# Substitutions in a minibinder against a RelE/StbE family toxin

The target is a type II toxin-antitoxin system mRNA interferase toxin of the RelE/StbE family, from the Parcubacteria group.

Target sequence: MHILYHKDFKKDYKKAPKKVREQFKERRTLFEQDRAHPLLEDHPLKQNWQGTRSFNINCDWRVVYRLLAEGVVEIVAMGTHHQLYGK

Starting binder sequence: MKKKKKGKGKGLYKLSKKTQKSLSKGRADVFVKTYKIVQKHGIDSDEFIRVFNKTAKSLTKRFRVDPSITVKSVKKELMKKMKKYIKKEKKKLQ

Predicted complex (target, then binder):
């Protein structure tokens, strides 16, 4: 699996707490191994995020990504549920 | 390229897991390289993604029915087709 990182994600990542960045790396490894793993809760997003998917970093933080091609994923955002969905 | 009596299937040759992985890796490598060019030149990314995936699927199907086709040749042909597409799209933007 190739993971590409959008410029917006790179900004999100730098602003995230160190602990969250470490948790992201662990969840990224899990995602590469088994995208269907229950801890990820991988699912498609709607409306403003149409065409993207989400997986969990922890109970609050999420990754937003899209499938570009077989074996190629682009991570486009990272944030709390509130930051990404505004509620 | 016939060698052994087949168990269940008749007709088309089945790709080994090793060959499937090599083909998948080759297609992904071509995507990453060509997608960078698409983004650099402001070509419509969504349309490129659609065209890439359709082209890759078509070339992969030919691999299963033509024993002269190799993983290397599929990768090379895919790169050639996608570079040609990119060249065409660049002309539209000028």
């Amino acid at each position: 699996m190739h993971i590409l990182y959008h410029k917006d994600f790179k900004k999100d990542y730098k602003k995230a707490p160190k602990k969250v960045r470490e948790q992201f790396k662990e969840r990224r490894t899990l995602f590469e191994q088994d995208r269907a793993h229950p801890l990820l809760e991988d699912h498609p997003l709607k409306q403003n995020w149409q065409g993207t998917r989400s997986f969990n970093i922890n109970c609050d933080w999420r990754v937003v990504y899209r499938l570009l091609a077989e074996g190629v994923v682009e991570i486009v955002a990272m944030g709390t549920h509130h930051q990404l969905y505004g509620k | 390229m016939k060698k052994k009596k087949k168990g269940k299937g008749k007709g088309l040759y089945k790709l080994s897991k090793k060959t499937q992985k090599s083909l998948s890796k080759g297609r992904a490598d071509v995507f990453v390289k060509t997608y960078k060019i698409v983004q650099k030149h402001g070509i419509d990314s969504d349309e490129f993604i659609r065209v890439f995936n359709k082209t890759a699927k078509s070339l992969t199907k030919r691999f299963r029915v033509d024993p002269s086709i190799t993983v290397k040749s599929v990768k090379k042909e895919l790169m050639k087709k996608m570079k040609k597409y990119i060249k065409k799209e660049k002309k539209k933007l000028q």

Every structure and binding outcome described here comes from computation rather than experiment.

## Mutant 1

Note: p.Ala28Leu is expected to weaken the complex greatly. In the starting binder, which serves as the first template, Ala28 of helix 1 lightly brushes target His2, Glu70, Gly71 and Val72. With leucine there, no reliable binding pose emerges, suggesting that the space is too shallow for a larger side chain. The template stays.

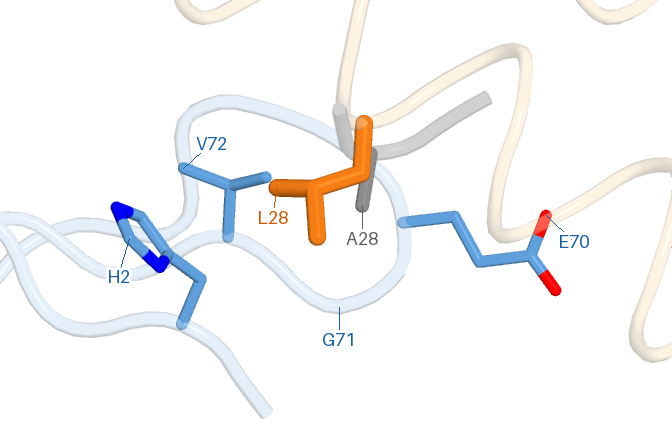
Binder p.Ala28Leu beside target His2, Glu70, Gly71 and Val72, with the old side chain gray, the new one orange and target residues blue. Only one of the repeated predictions is pictured each time, with dashes for its possible hydrogen bonds; only those that persist from model to model count as bonds in the text.

## Mutant 2

The p.Phe31Ile, p.Asp46Glu, p.Phe52Tyr mutant is predicted to engage the target about as strongly as the template does. In helix 1, Ile31 keeps phenylalanine's contacts with target Leu68 and Val72 but loses Ala69. In helix 2, the salt bridge from position 46 to target Arg66 fades, as does the packing of position 52 against target Ala69.

The pose also shifts. Binder Arg27 loses its salt bridge to target Glu70, Asp29 its hydrogen bond to target His2, and Val32 its contact with target Leu4. In exchange, binder Tyr35 packs against and hydrogen-bonds to target Glu74, and binder Gln39 bonds to the backbone of target Tyr5. Gains and losses appear to cancel, and the template is retained.

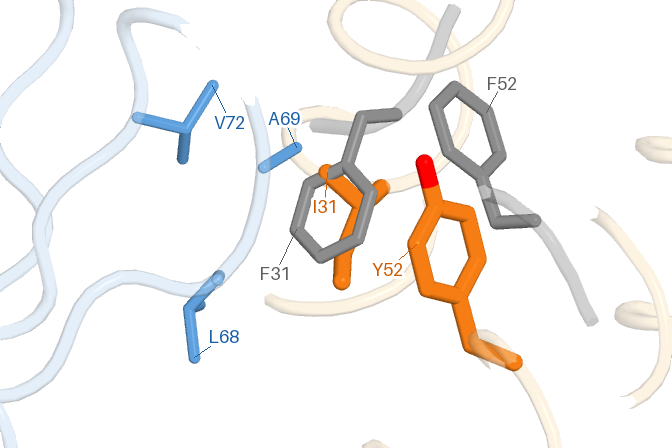
Binder p.Phe31Ile and p.Phe52Tyr with target Leu68, Ala69 and Val72.

## Mutant 3

Predicted binding after p.Ser24Asp, p.Ala28Gln and p.Val32Ala is much weaker. The mutant has no dependable pose and is dropped. Each helix 1 substitution could contribute: Asp24 brings negative charge near target Glu70, Gln28 enlarges a closely surrounded alanine, and Ala32 shortens a side chain that rests on target His2, Leu4 and Val72.

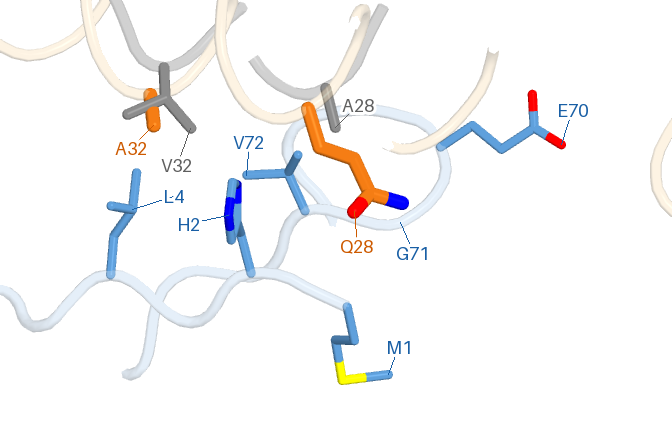
Binder p.Ala28Gln and p.Val32Ala with target His2, Leu4, Glu70, Gly71 and Val72.

## Mutant 4

Introducing p.Ala28Lys into the binder sharply lowers its predicted affinity. Lysine might seem a good partner for nearby target Glu70, yet no convincing complex forms. Since hydrophobic leucine and charged lysine fare alike, size is the likely obstacle. Ala28 stays.

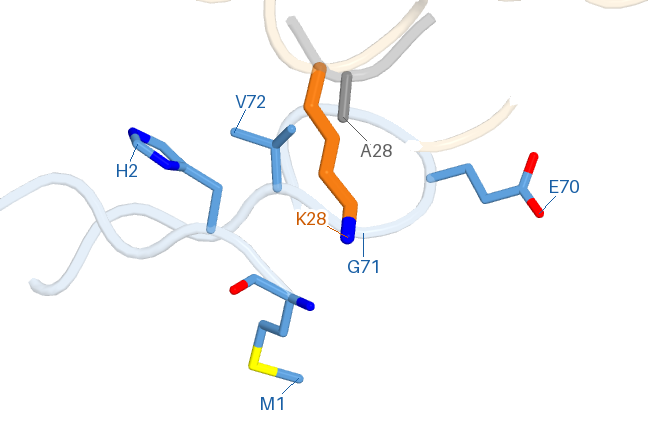
Binder p.Ala28Lys with target His2, Glu70, Gly71 and Val72.

## Mutant 5

Affinity annotation (p.Ser24Ile): a predicted improvement over the template. Ser24 in helix 1 only grazes target Glu70, whereas isoleucine packs against it. Glutamate has a nonpolar stem beneath its charged tip, and the branched hydrocarbon plausibly covers some of that surface. This mutant becomes the template.

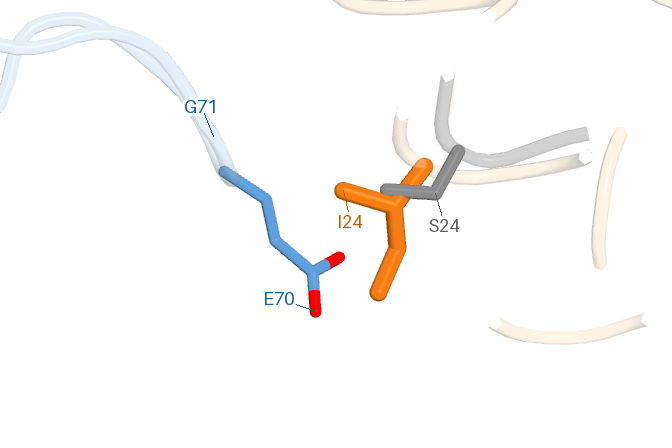
Binder p.Ser24Ile with target Glu70 and Gly71.

## Mutant 6

The predicted affinity conferred by p.Ile24Arg, p.Arg27His and p.Phe52Leu trails far behind the template's. With no credible pose, the mutant is set aside. Binder Ile24 and Arg27 both hold target Glu70, and histidine, shorter and mostly neutral, is unlikely to sustain the salt bridge. Arg24 evidently does not compensate, though replacing Phe52 against target Ala69 may also matter.

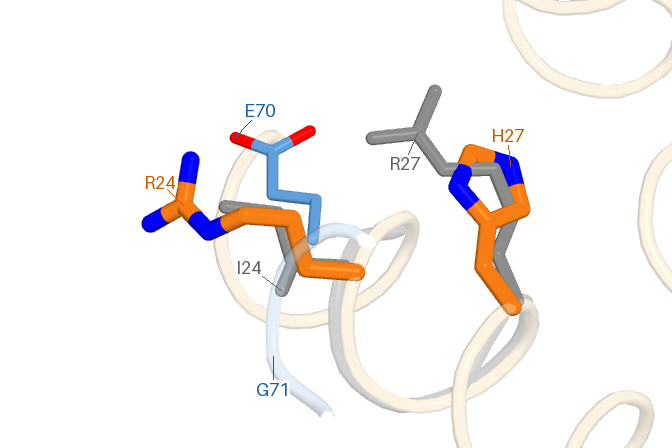
Binder p.Ile24Arg and p.Arg27His, overlaid on the template's pose, with target Glu70 and Gly71.

## Mutant 7

Note: p.Arg27Thr, p.Asp29Gln and p.Asn53Asp together are expected to weaken the complex severely. The pose becomes uncertain, and the template stands. Three polar links are altered at once: binder Arg27 to target Glu70, binder Asp29 to target His2, and Asn53 of helix 2 to the backbone of target Leu68. Unlike asparagine, charged aspartate cannot donate a side-chain hydrogen bond, but its share of the loss is unknown.

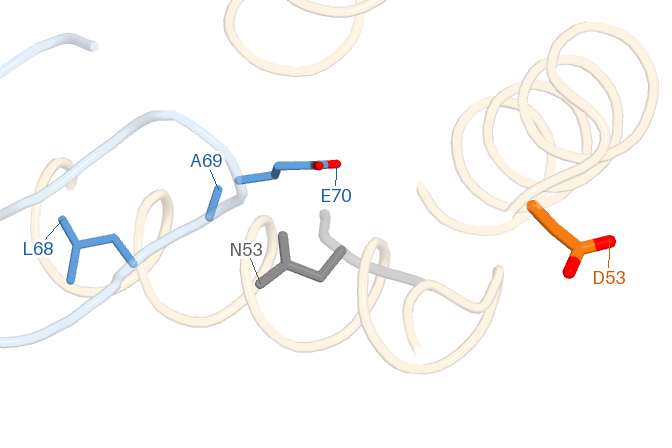
Binder p.Asn53Asp, overlaid on the template's pose, with target Leu68, Ala69 and Glu70.

## Mutant 8

The p.Tyr35His, p.Ile49Tyr, p.Asn53His mutant is predicted to engage the target far less strongly than the template does. It finds no trustworthy pose and is discarded. All three original residues meet target Leu68, with binder Tyr35 also reaching target Leu4 and binder Asn53 target Ala69. A smaller, more polar ring at 35 and bulkier groups at 49 and 53 probably spoil the fit around this leucine.

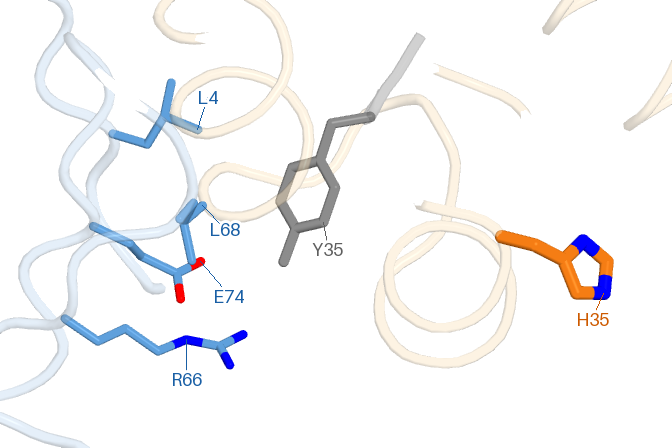
Binder p.Tyr35His, overlaid on the template's pose, with target Leu4, Arg66, Leu68 and Glu74.

## Mutant 9

Binding after p.Arg27Gln is predicted to be much weaker. Glutamine can form hydrogen bonds but lacks the charge for a salt bridge with target Glu70, and the binder no longer docks convincingly. This lone substitution suggests that the template's pose depends on a positive charge at 27. Arginine is kept.

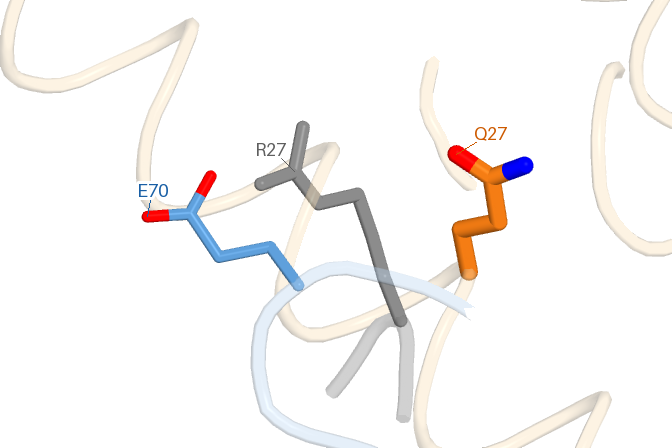
Binder p.Arg27Gln with target Glu70.

## Mutant 10

Introducing p.Thr34Leu, p.Ser45Gln and p.Asp46Glu raises the binder's predicted affinity. Glu46 preserves the salt bridge to target Arg66, with one more methylene of reach. Positions 34 in helix 1 and 45 in helix 2 make no lasting target contact before or after. Leucine and glutamine favor helices more than threonine and serine do, so the binder may be steadier, but no one substitution can be credited. All three enter the template.

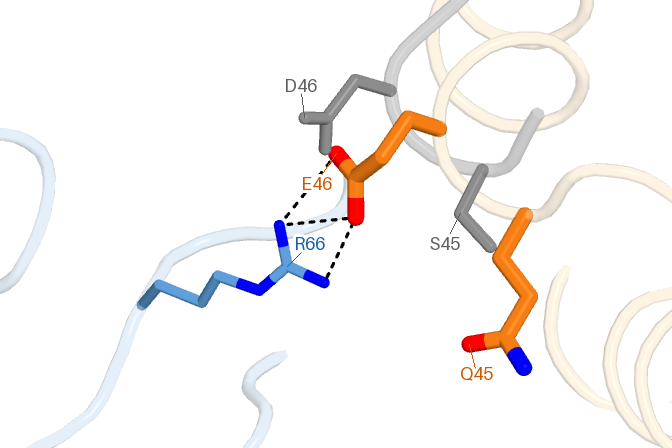
Binder p.Asp46Glu and p.Ser45Gln with target Arg66.

## Mutant 11

Affinity annotation (p.Lys18Ala, p.Lys33Glu, p.Val65Leu): a steep predicted decline from the template. No reliable pose remains, although Lys18 and Lys33 in helix 1 and Val65 in helix 2 have no persistent target contact in the template. The contacts therefore do not explain the result, and an effect on the binder's fold is only a possibility. None is adopted.

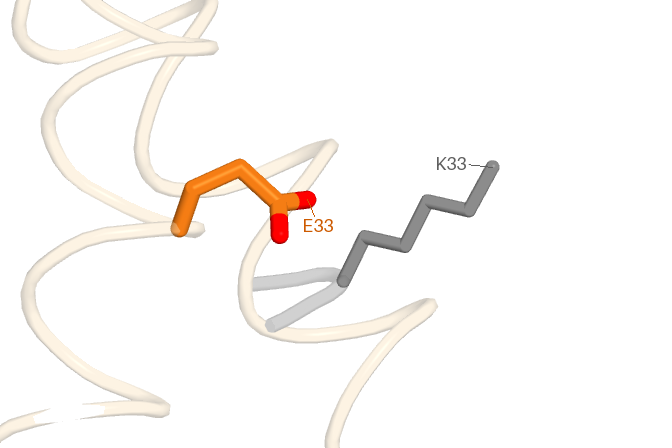
Binder p.Lys33Glu, overlaid on the template's pose, with no target residue close enough to draw.

## Mutant 12

The affinity conferred by p.Phe31Arg is predicted to fall far short of the template's. Binder Phe31 lies against target Leu68, Ala69 and Val72, and with arginine the model cannot settle on a pose. Burying a charge on this nonpolar patch is probably costly, whereas hydrophobic isoleucine is tolerated within mutant 2. Phe31 remains.

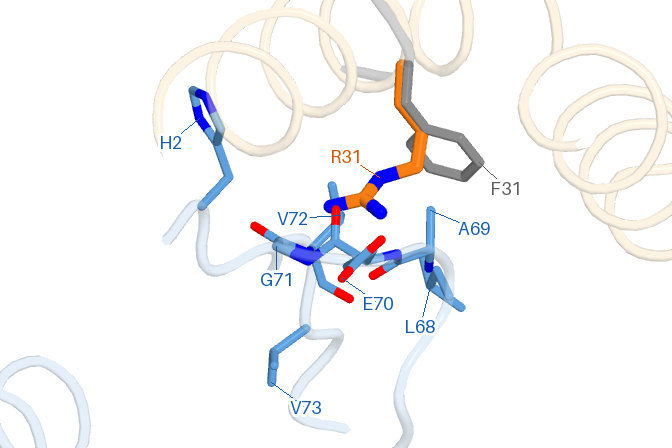
Binder p.Phe31Arg, overlaid on the template's pose, with target Leu68, Ala69, Val72 and their neighbors.

## Mutant 13

Note: p.Lys5Thr, p.Phe52His and p.Lys83Leu are expected to leave the complex about as strong as before. Binder positions 5, in a loop, and 83, in helix 3, have no sustained target contact in either form. His52 only skims target Ala69, so the closer packing of phenylalanine seems dispensable. The template is unchanged.

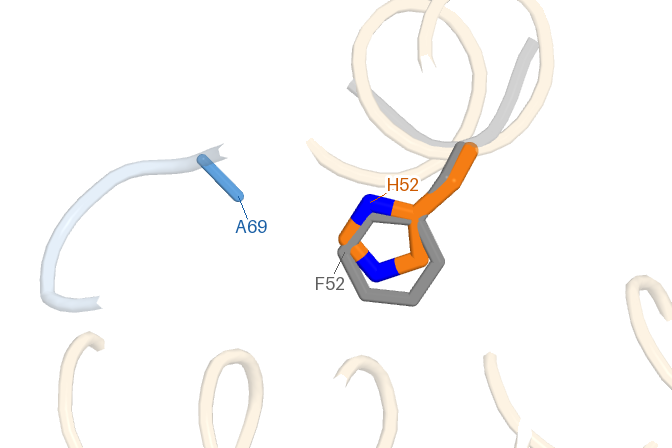
Binder p.Phe52His with target Ala69.

## Mutant 14

The p.Gly9Lys, p.Lys18Ala, p.Phe52His mutant is predicted to engage the target roughly as strongly as the template does. His52 again sits loosely by target Ala69, while binder loop position 9 and helix position 18 make no regular contact. Tolerance of Ala18 here suggests that it does not by itself account for mutant 11. Nothing is carried forward.

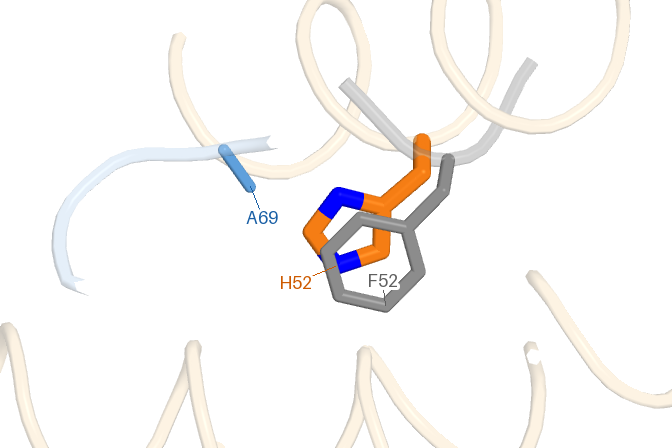
Binder p.Phe52His beside target Ala69.

## Mutant 15

Modelled binding after p.Ile24Phe is weaker. Phenylalanine still packs against target Glu70, but the salt bridge from binder Arg27 to that residue disappears. The larger ring may disturb the geometry of the charged pair, so that one contact is kept at the expense of another. Ile24 stays.

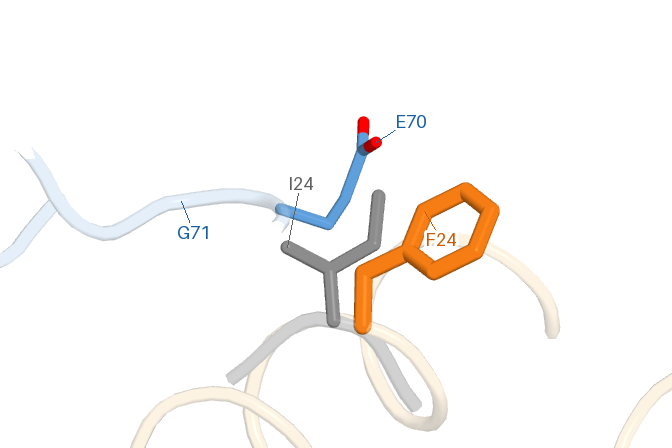
Binder p.Ile24Phe with target Glu70 and Gly71.

## Mutant 16

Introducing p.Tyr13Arg, p.Arg27Lys and p.Phe52His increases the binder's predicted affinity. Lys27 maintains the salt bridge to target Glu70, consistent with charge mattering more than arginine's particular shape. Binder loop position 13 makes no stable target contact before or after, and His52 loosens the packing on target Ala69. Mutants 13 and 14 carry His52 without benefit, which points toward the other two substitutions, but the contacts do not explain the gain. All three join the template.

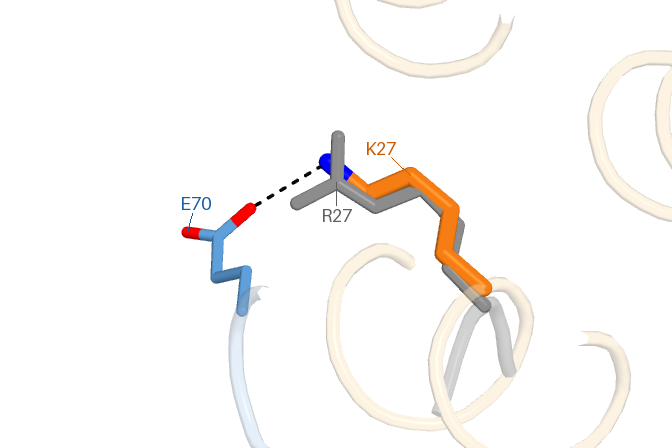
Binder p.Arg27Lys with target Glu70.

## Mutant 17

Affinity annotation (p.Ala28Lys, p.Phe31Trp, p.Gln39His): a large predicted decline from the template. The mutant lacks a well-defined pose and is not kept. Binder Ala28 now nestles against target Gly71, and lysine there could suffice to explain the loss, as in mutant 4. The effects of tryptophan on the target's Leu68, Ala69 and Val72 patch, and of histidine at the fringe near target Glu74, cannot be separated from it.

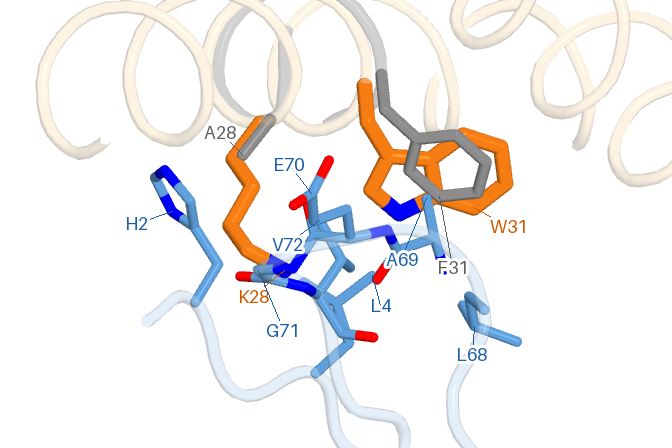
Binder p.Ala28Lys and p.Phe31Trp, overlaid on the template's pose, with target His2, Leu68, Ala69, Gly71 and Val72.

## Mutant 18

The predicted affinity conferred by p.Lys84Ala roughly equals that of the template. Neither lysine nor alanine at this helix 3 position has a consistent target contact, so little change is unsurprising. The template keeps Lys84.

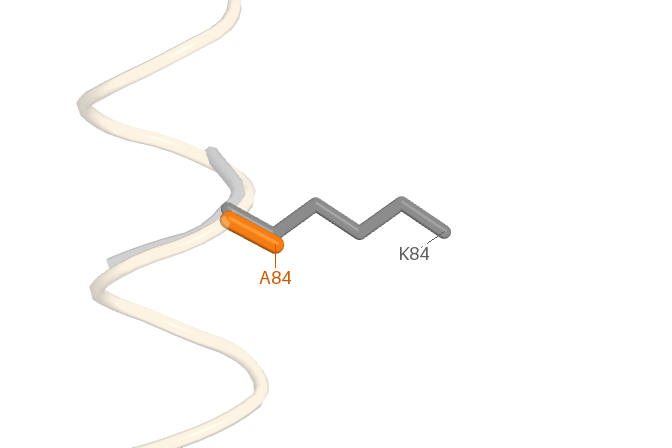
Binder p.Lys84Ala, with no target residue near enough to draw.

## Mutant 19

Note: p.Val32Tyr, p.Tyr35Lys and p.His52Met are expected to weaken the complex considerably. No dependable pose is found, and the template stands. Tyrosine may crowd the space that binder Val32 fills against target His2, Leu4 and Val72, while Lys35 replaces a ring on target Leu4 and Leu68 with a charged chain. Met52 changes only a marginal contact with target Ala69, making it a less likely cause.

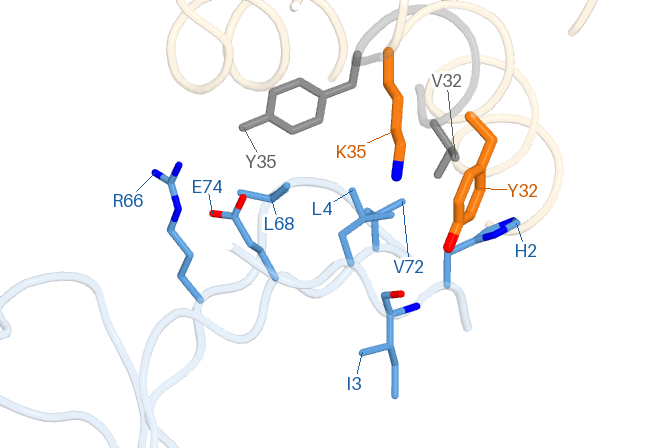
Binder p.Val32Tyr and p.Tyr35Lys, overlaid on the template's pose, with target His2, Leu4, Leu68 and Val72.

## The resulting design

Mutant 16 is the best design overall, with a confidently modelled interface and predicted binding far stronger than at the start. It carries p.Tyr13Arg, p.Ser24Ile, p.Arg27Lys, p.Thr34Leu, p.Ser45Gln, p.Asp46Glu and p.Phe52His.

Final binder sequence: MKKKKKGKGKGLRKLSKKTQKSLIKGKADVFVKLYKIVQKHGIDQEEFIRVHNKTAKSLTKRFRVDPSITVKSVKKELMKKMKKYIKKEKKKLQ

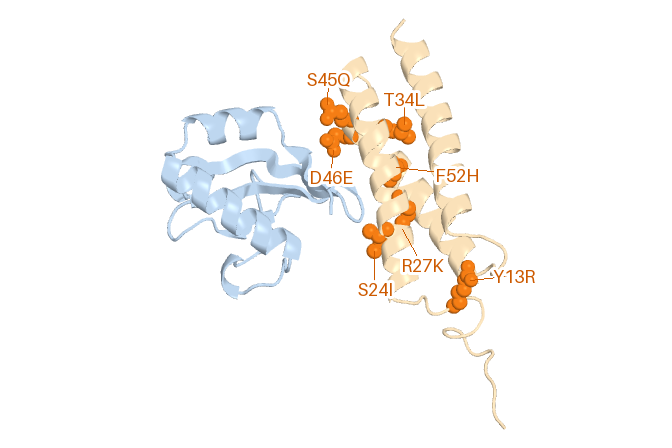
The whole final complex, with the target pale blue, the binder pale orange and side chains that differ from the start as orange spheres.

## What this target wants from a binder

The predictions favor nonpolar cover for the target's strand residues Leu4, Leu68, Ala69 and Val72, supplied by binder Phe31, Val32, Tyr35 and Ile49. At the target's Glu70 and Gly71 loop, they favor a medium-sized hydrophobic side chain at binder position 24, lysine or arginine at 27, and a small residue such as alanine at 28.

Polar links complete the modelled interface: an acid at binder position 46 pairs with target Arg66, binder Asp29 hydrogen-bonds to target His2, and binder Asn53 bonds to the backbone of target Leu68. Binder position 52 appears more forgiving.

The clearest changes to avoid, each predicted to be harmful on its own, are bulk at 28, loss of charge at 27, arginine at 31 and phenylalanine at 24. The case for preserving 29, 32, 35, 49 and 53 is less direct, resting on their contacts and on combined substitutions. Positions away from the target also deserve care, since changing them can disrupt the predicted complex.